Mutational analysis of an antibody Fv against a DUF190 domain-containing protein

The target is a bacterial DUF190 domain-containing protein.

Target sequence (residues cited without a prefix): MAIKATFFLPQRDNDGRDLTSEINAVQEECFVAFGGWTLMGYFKGVWRMESGVRQTDVSAVYMVILEEVDLPLLEAILKRFKAKTTQEAIFLEVVQNVDIRFL

Starting Fv (prefixes H: and L:, each chain numbered sequentially): VH: EVQLVESGGGLVQPGGSLRLSCAASGFTSGSLYAHWVRQAPGKGLEWIGEIILITLSINVHEKFKDRFTISVDKAKNSAYLQMNSLRAEDTAVYYCTREFIDRKNGRWPVVWGQGTLVTVSS VL: DIQLTQSPSSLSASVGDRVTITCRASESGSEDISNSIQWYQQKPGKAPKLLIYADDNLASGVPSRFSGSGSGTDFTLTISSLQPEDFATYYCQQLTGTYTFGQGTKLEIK

A model of the two together, with the target as the first chain:
Amino acid sequence: MAIKATFFLPQRDNDGRDLTSEINAVQEECFVAFGGWTLMGYFKGVWRMESGVRQTDVSAVYMVILEEVDLPLLEAILKRFKAKTTQEAIFLEVVQNVDIRFL
Amino acid sequence: EVQLVESGGGLVQPGGSLRLSCAASGFTSGSLYAHWVRQAPGKGLEWIGEIILITLSINVHEKFKDRFTISVDKAKNSAYLQMNSLRAEDTAVYYCTREFIDRKNGRWPVVWGQGTLVTVSS
Amino acid sequence: DIQLTQSPSSLSASVGDRVTITCRASESGSEDISNSIQWYQQKPGKAPKLLIYADDNLASGVPSRFSGSGSGTDFTLTISSLQPEDFATYYCQQLTGTYTFGQGTKLEIK
Repeated sequence: MAIKATFFLPQRDNDGRDLTSEINAVQEECFVAFGGWTLMGYFKGVWRMESGVRQTDVSAVYMVILEEVDLPLLEAILKRFKAKTTQEAIFLEVVQNVDIRFL
Repeated sequence: EVQLVESGGGLVQPGGSLRLSCAASGFTSGSLYAHWVRQAPGKGLEWIGEIILITLSINVHEKFKDRFTISVDKAKNSAYLQMNSLRAEDTAVYYCTREFIDRKNGRWPVVWGQGTLVTVSS
Repeated sequence: DIQLTQSPSSLSASVGDRVTITCRASESGSEDISNSIQWYQQKPGKAPKLLIYADDNLASGVPSRFSGSGSGTDFTLTISSLQPEDFATYYCQQLTGTYTFGQGTKLEIK
């Protein structure tokens, strides 16, 4: 059963550290695990910190196609990214039972 | 069939230097992370540092960064731990490890070598 | 830096018992950091063997009596029915920032 998964990876952590190395690791892990990944774009988020200061952040949005049996492996990949980058959470959207065709 | 073999351990005097090697074989796809870990006699495991093999990024724990250096030779599929200014408390078995993704089994295996003993003594 | 404290440091149990080992992460000044944990088994004179990765995923070839759970700062390894071959020392390893280990838990069979 095919799964379409979409996840967001921030470009910087809350201290401003560049996360390119960790993102590159996720890309390679997805390539080895699922055969590839698609960068769907970059999205700008704006929010108010508890201090009242406006904060802007940019996330890369990825899509991967995987078999249902491989979903735990995708979750493990994202959990490692979360841990290595000290993120509080990683957004993951999962759409199951999709009819995916390559023409 | 994947294997890691550490070498280069032995007896060294305090203040001396030693270079450990970790040769990897049998890997069908690239390893993603490599680590050095040590264990003093009767003690727990202690992480020394890592190499992120995709980017060649090296991170050594603050405790060791002044005396220990990690490097890799991709052509020989080998990693190295250079230890300088050795002290008695550096006496330990030194392990190398590698992590990779095994798509065939949907797993994240971690492979360990058998370790090499370093003894720092007069 | 993040410190991992395992509890208990040692225990004795009988074959067939349910055993729970805990791993707690703490970091001065930052209490909301979410961790990811691996669990290892080590027998005397041997290299460690991975049991659990990504908190609760069973490694290949590991018996189903082993399980992991937890999130945030508190994690557990459970052996549902202790077997004679489970006599070993168990380590948790955190992956947040660095890859430090807990101090270990020695499990002895009565």

All structures and binding effects described here are computational predictions, not measurements.

(1) The first mutant adds H:I101V, L:A54D and L:L95Y to the starting Fv, the initial baseline. H:I101 in CDR-H3 lies against E29, V32, A33 and I77; L:A54 contacts A76 and hydrogen-bonds through its backbone to K79; L:L95 grazes R80, A83 and K84. The mutant is predicted to be a far worse binder than the baseline and is dropped. It cannot be placed reliably on the target, so lost nonpolar contact, a buried charge and crowding all remain possible causes.

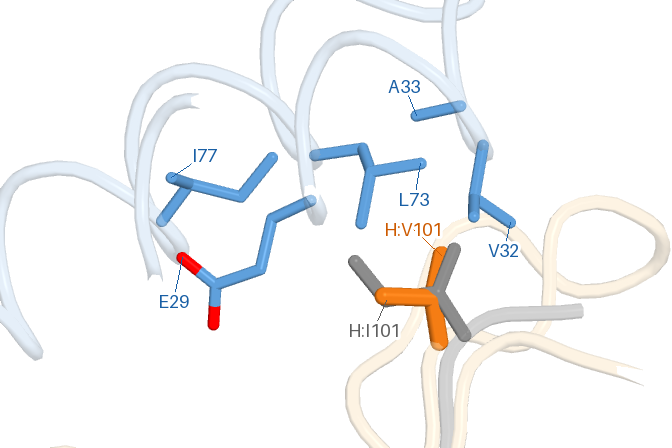
H:I101V, with the old side chain gray, the new one orange, and target residues E29, V32, A33, L73 and I77 blue. In every panel, a dashed line is a polar contact in that particular model; the text follows the consensus of the predictions, so the two can differ.

(2) H:I101R is paired with H:W108L. Both original CDR-H3 residues contact E29 and I77, and the tryptophan also covers L73, A76 and R80. With these mutations, predicted binding weakens sharply, and the baseline stands. No dependable binding mode emerges. A charge beside V32 and A33, and a smaller side chain in place of the indole, probably suit this largely nonpolar patch poorly.

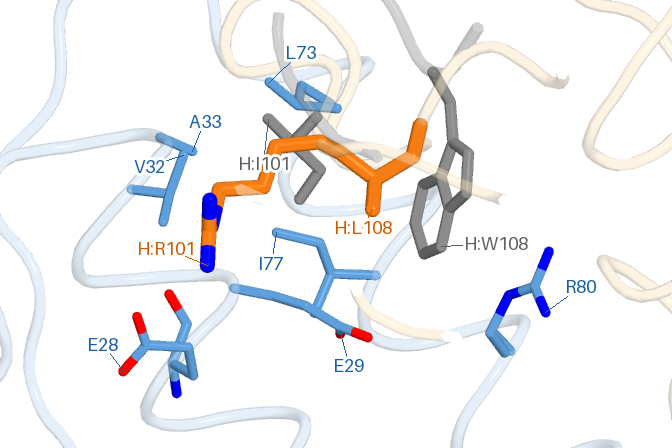
H:I101R and H:W108L overlaid on the baseline pose, near target residues E29, V32, A33, L73, I77 and R80.

(3) H:I54K replaces a CDR-H2 residue resting on E28, and L:G97Y replaces a CDR-L3 glycine that shares a backbone hydrogen bond with A83. This form is expected to grip the target far less tightly and is not kept. Its position on the target is uncertain. A bulky ring may obstruct the close approach of the two backbones, although the lysine could also contribute.

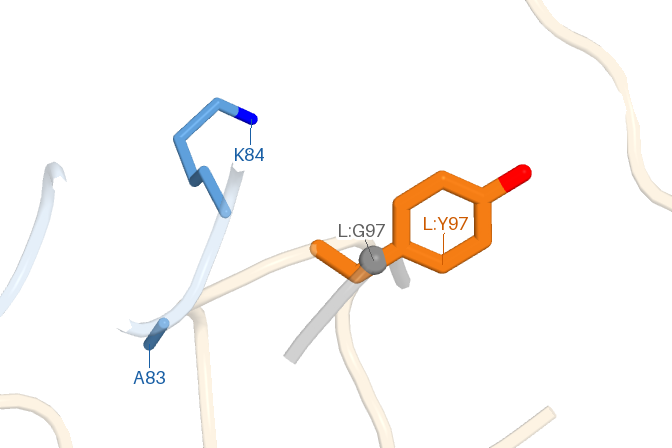
L:G97Y overlaid on the baseline pose, with target residues A83 and K84.

(4) H:I52L alters a residue that skims S21 and K84, while H:R103K alters one that contacts A33 and hydrogen-bonds to its backbone. Carrying both, the Fv is predicted to attach less firmly, so neither is retained. H:L52 meets A25 and H:K103 preserves the A33 contacts, but the Fv shifts. Gains include a salt bridge from L:D32 to K79, while the H:I101–I77, L:Q38–R80 and L:Y53–A76 contacts disappear. The rearrangement may cost more than it returns.

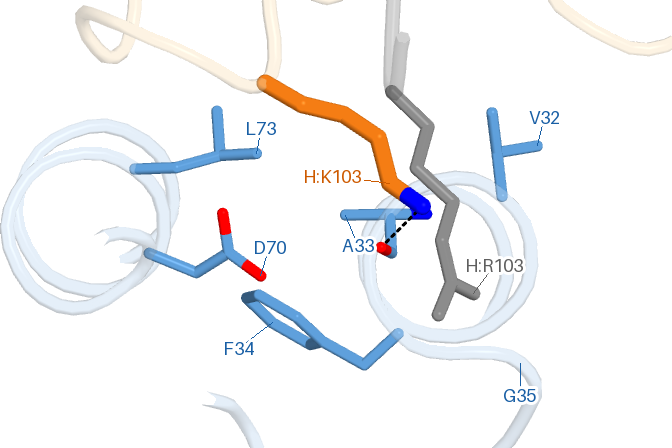
H:R103K with target residues V32 to G35, D70 and L73.

(5) H:R103Q changes the same A33-contacting arginine, and L:T96I changes a residue at the fringe of A83 and T86. In the prediction, this mutant looks like a much worse binder than the baseline and is set aside. Without a reliable complex, the contacts offer no explanation.

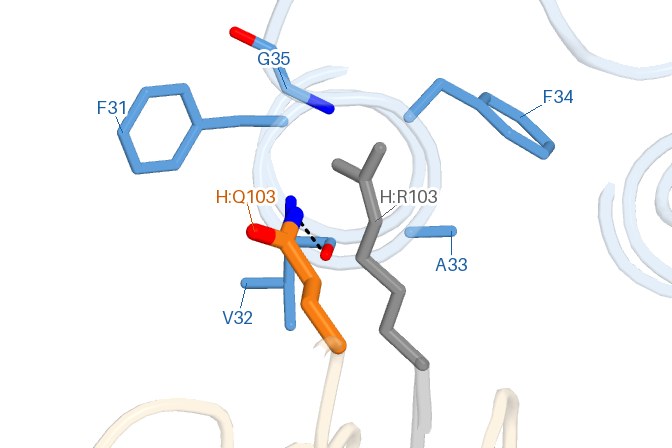
H:R103Q beside target residues F31 to G35.

(6) This mutant combines H:I54F, L:N57K and L:G97R. The original residues respectively rest on E28, brush P72 and bond to the A83 backbone. With the three mutations, modelled binding weakens, and the baseline is unchanged. H:F54 still contacts E28, and L:K57 reaches P72 but sits near the like-charged K79. L:R97 loses the A83 bond and only grazes T85 and T86. The H:I101–I77, L:Q38–R80 and L:A54–K79 contacts also go. Repulsion and lost hydrogen bonds plausibly share responsibility.

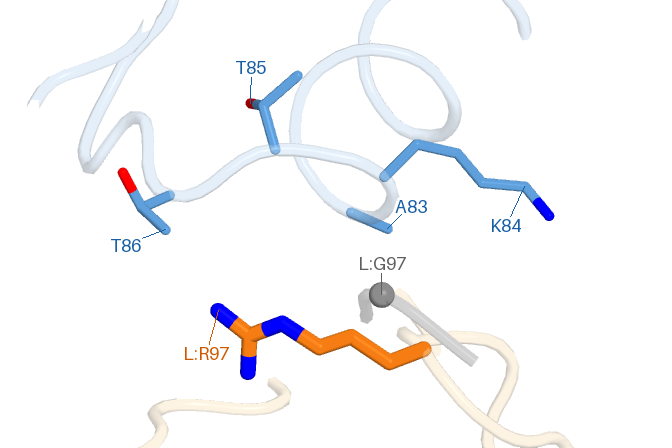
L:G97R with target residues A83 to T86.

(7) H:G106S and H:V110G both fall in CDR-H3, where the glycine lightly touches L73 and the valine has no persistent target contact. This form is predicted to hold the target much less tightly and is discarded. No clear pose is found. Replacing valine with glycine may remove support for the loop, but that mutation is not tested alone.

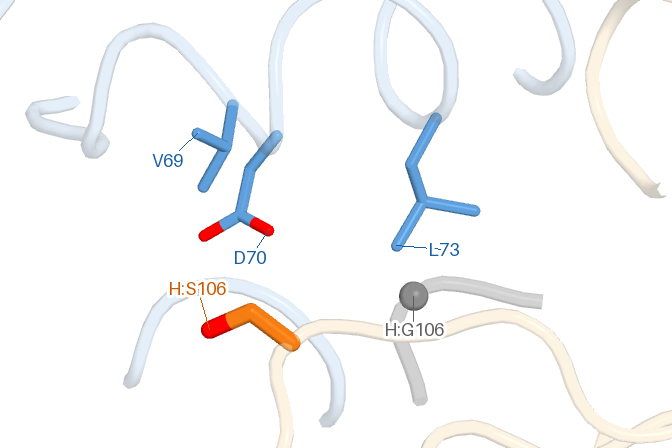
H:G106S near target residues V69, D70 and L73.

(8) H:L32A shortens a CDR-H1 leucine lying against E29, and L:S34D replaces a CDR-L1 serine hydrogen-bonded to K82. Carrying these mutations, the Fv is expected to attach far less firmly, and the baseline remains. The complex is too uncertain to interpret. An aspartate near K82 might seem complementary, but any such benefit does not rescue this pair.

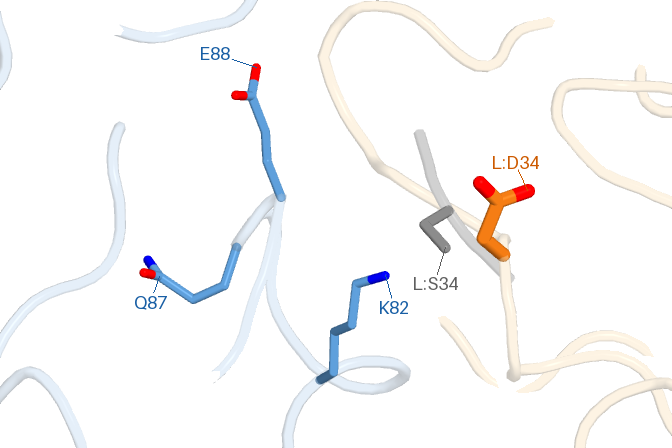
L:S34D with target residues K82, Q87 and E88.

(9) H:I52L returns with H:I101L and L:S36P. H:I52 skims S21 and K84, H:I101 sits among E29, V32, A33 and I77, and L:S36 grazes K79 and A83. The mutant is computed to be a far worse binder than the baseline and is dropped. It has no well-defined pose. Leucine may fit the H:I101 site poorly despite its equal size, or proline may distort CDR-L1.

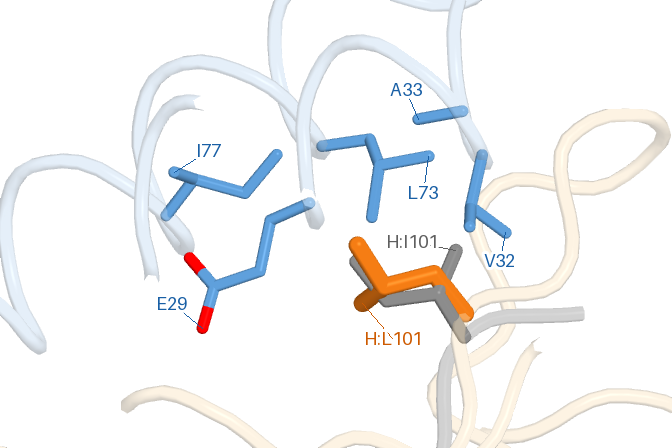
H:I101L among target residues E29, V32, A33, L73 and I77.

(10) H:G106S is now paired with L:S36D. Both original residues make only marginal contact, the glycine with L73 and the serine with K79 and A83. With this pair, predicted binding improves, and the mutant becomes the baseline. H:S106 hydrogen-bonds to D70 and the V69 backbone, while L:D36 forms a salt bridge with R80. Among other adjustments, H:Y33 moves from R80 to K84, H:I54 gains A25, and L:Q38 loses its bond to R80. Both new polar contacts probably help, and the result points toward H:V110G as the liability in mutant 7.

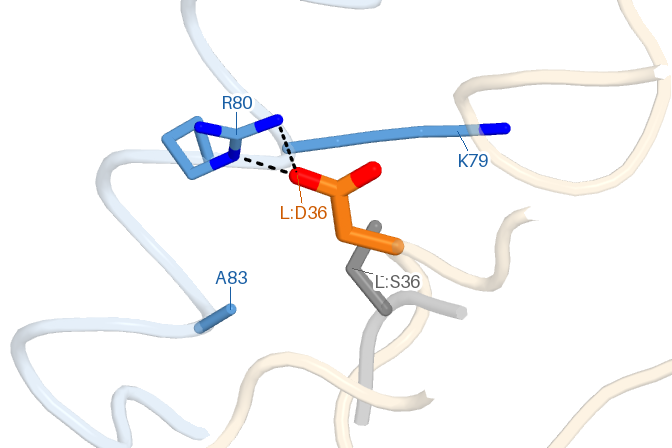
L:S36D with target residues K79, R80 and A83.

(11) H:I54V and L:T96S each remove a methyl group, the first from a residue against A25 and E28 and the second from one just reaching A83 and T86. This form is predicted to grip the target more tightly and becomes the baseline. The smaller residues keep the same partners, so the contacts do not explain the gain.

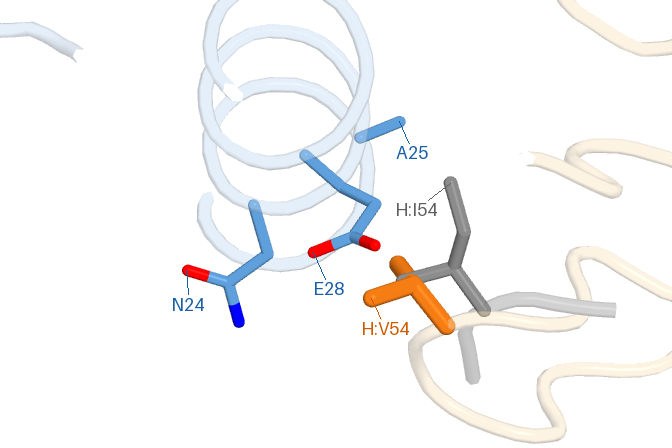
H:I54V beside target residues N24, A25 and E28.

(12) H:N105G changes a CDR-H3 residue with no lasting target contact, and L:D32N neutralizes one at the edge of T86 and E88. Carrying both, the Fv is expected to attach much less firmly, and the pair is rejected. H:G105 makes no stable contact, L:N32 only brushes E88, and H:I101 gains E29 and I77. These changes do not account for the decline; added flexibility in CDR-H3 is one possibility.

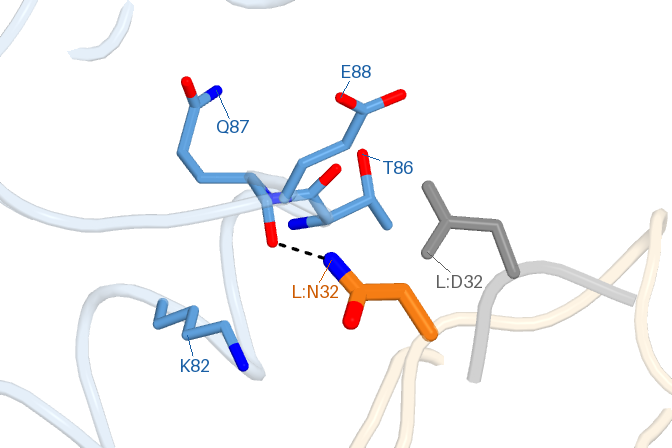
L:D32N near target residues K82, T86, Q87 and E88, with the baseline overlaid on the mutant pose.

(13) L:S34G removes a side chain resting on K82, and L:D55F replaces a CDR-L2 aspartate salt-bridged to K79. The modelled mutant looks like a far worse binder than the baseline and is not kept. Neither new residue engages the target consistently, and a hydrogen bond from H:S57 to S21 is lost. Phenylalanine cannot replace the charge pairing with K79, which probably explains part of the loss.

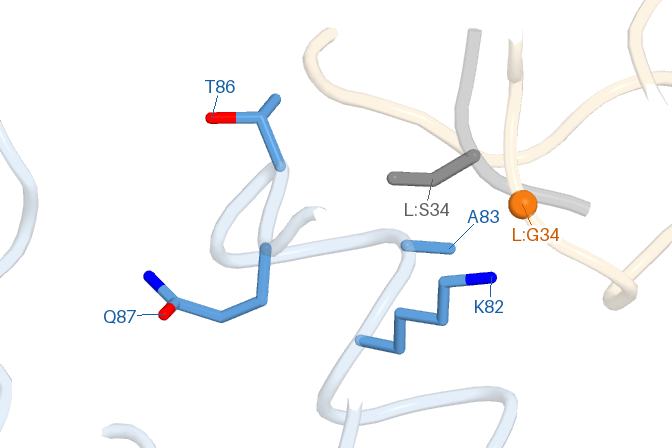
L:S34G with target residues K82, A83, T86 and Q87.

(14) H:L32S replaces the leucine against E29, and H:S106T adds a methyl group to the serine bonded to D70. With these mutations, computed binding weakens greatly, and the baseline stands. H:S32 hydrogen-bonds to E29, but H:Y33 no longer does, and H:T106 touches D70 without bonding to it. The H:S57–S21 and L:Y99–K84 bonds also break. The new polar contact seems a poor exchange for the existing network.

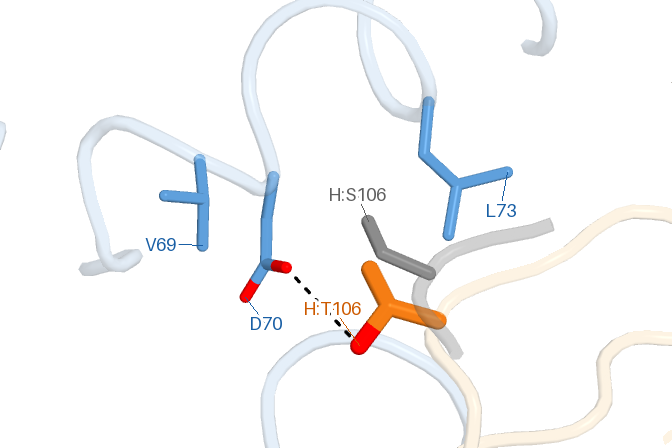
H:S106T near target residues V69, D70 and L73.

(15) H:R103Y, L:S96L and L:Y99T are introduced together. In the baseline, H:R103 only skims V32 and A33, L:S96 grazes A83 and T86, and L:Y99 hydrogen-bonds to K84. This form is predicted to grip the target far less tightly and is discarded. Its placement is unreliable. Threonine is probably too short to reach K84, though the other two mutations may also interfere.

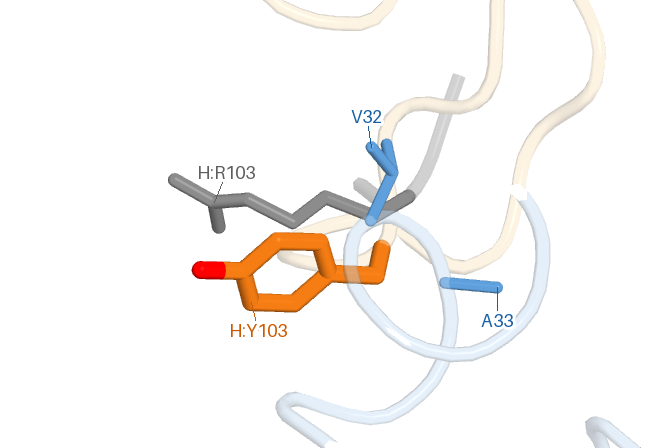
H:R103Y with target residues V32 and A33.

(16) H:I52L is combined with H:R107Q. The isoleucine makes glancing contact with S21, A25 and K84, and the arginine with L73. Carrying both mutations, the Fv is expected to attach about as firmly as before, so the baseline is retained. H:L52 settles against A25, and H:Q107 still only brushes L73. H:L32 gains E28 and V32, while the H:Y33–K84, H:V54–A25 and H:S57–S21 contacts lapse. Gains and losses appear to cancel.

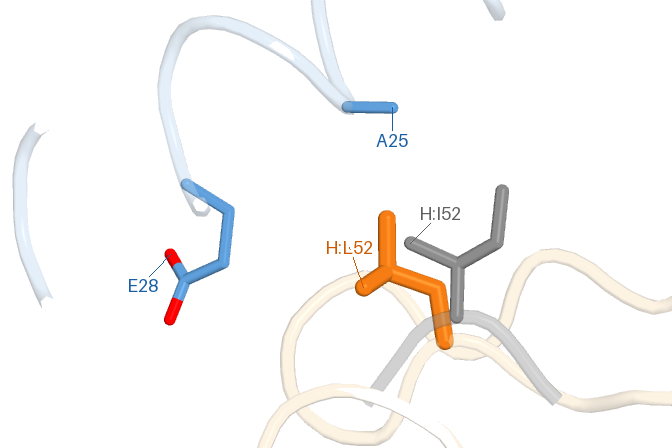
H:I52L near target residues A25 and E28, with the baseline overlaid on the mutant pose.

(17) H:G30N adds a side chain where CDR-H1 just reaches V32, and L:Y99R replaces the tyrosine bonded to K84. The mutant is predicted to be a much worse binder than the baseline and is dropped. No trustworthy complex is obtained, but an arginine here would plausibly be repelled by R80 and K84.

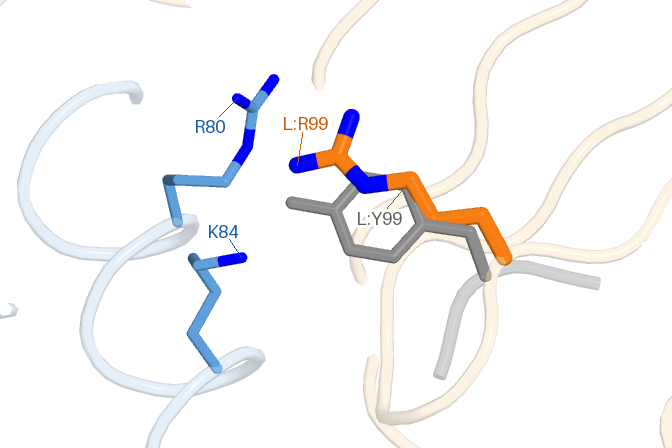
L:Y99R with target residues R80 and K84.

(18) H:G30N, H:R107Q and L:D32N are combined. The original residues lightly touch V32, L73, and T86 and E88, respectively. With these mutations, predicted binding improves, and all three enter the baseline. H:N30 lies against V32, L:N32 hydrogen-bonds to the T86 backbone, and H:Q107 remains marginal at L73. Unlike aspartate, the L:N32 side chain can donate a hydrogen bond and avoids repelling E88, which may help, although no mutation is isolated. The result suggests that H:N105G and L:Y99R were the main liabilities in mutants 12 and 17.

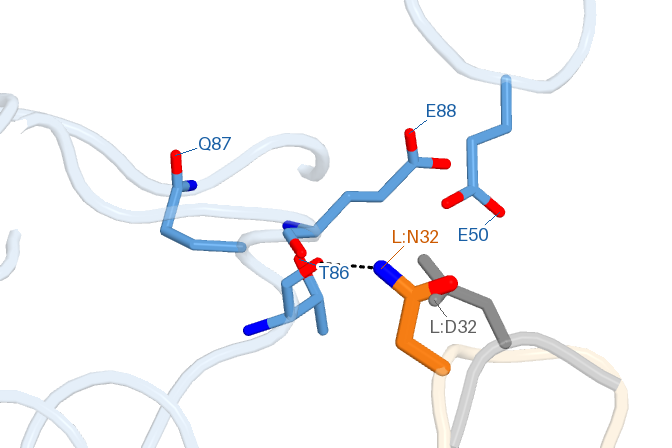
L:D32N with target residues E50, T86, Q87 and E88.

Mutant 18 is the best design overall, carrying H:G30N, H:I54V, H:G106S, H:R107Q, L:D32N, L:S36D and L:T96S. It is predicted to bind far better than the starting Fv, with moderate confidence in the modelled interface.

Final Fv: VH: EVQLVESGGGLVQPGGSLRLSCAASGFTSNSLYAHWVRQAPGKGLEWIGEIILVTLSINVHEKFKDRFTISVDKAKNSAYLQMNSLRAEDTAVYYCTREFIDRKNSQWPVVWGQGTLVTVSS VL: DIQLTQSPSSLSASVGDRVTITCRASESGSENISNDIQWYQQKPGKAPKLLIYADDNLASGVPSRFSGSGSGTDFTLTISSLQPEDFATYYCQQLSGTYTFGQGTKLEIK

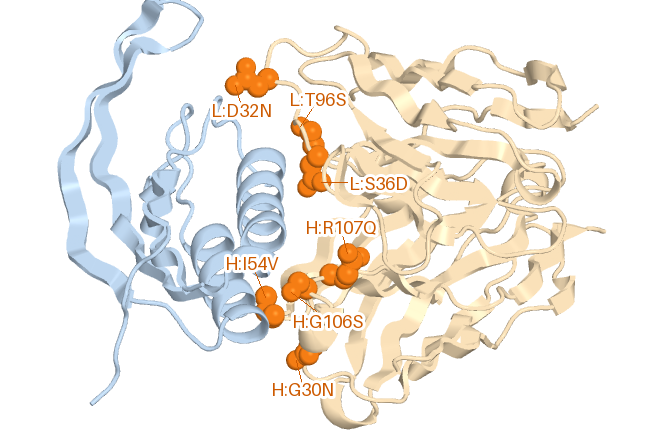
The final complex, with the target pale blue, the Fv pale orange and the side chains that differ from the start as orange spheres.

The predictions favor a hydrophobic CDR-H3 core, with H:I101 against V32, A33 and L73 and the large ring of H:W108 across L73, A76, I77 and R80. Beside it, the target's basic residues call for acidic partners: L:D55 for K79, H:E99 and L:D36 for R80, and H:E50 for K84. Tyrosines H:Y33 and L:Y99 supply hydrogen bonds to E29 and K84, H:L32 covers E29, and the small L:A54 and L:G97 bond through their backbones to K79 and A83. At the rim, the favored designs use compact residues: H:S106 at D70, L:N32 at T86, H:N30 at V32 and H:V54 at A25 and E28.

The predictions disfavor replacing H:I101 or H:W108, adding positive charge near K79, R80 or K84, removing the partners of those residues, enlarging L:G97, and introducing glycine into CDR-H3, even at positions that do not contact the target. Because every mutant carries several mutations, these preferences are inferred from combinations.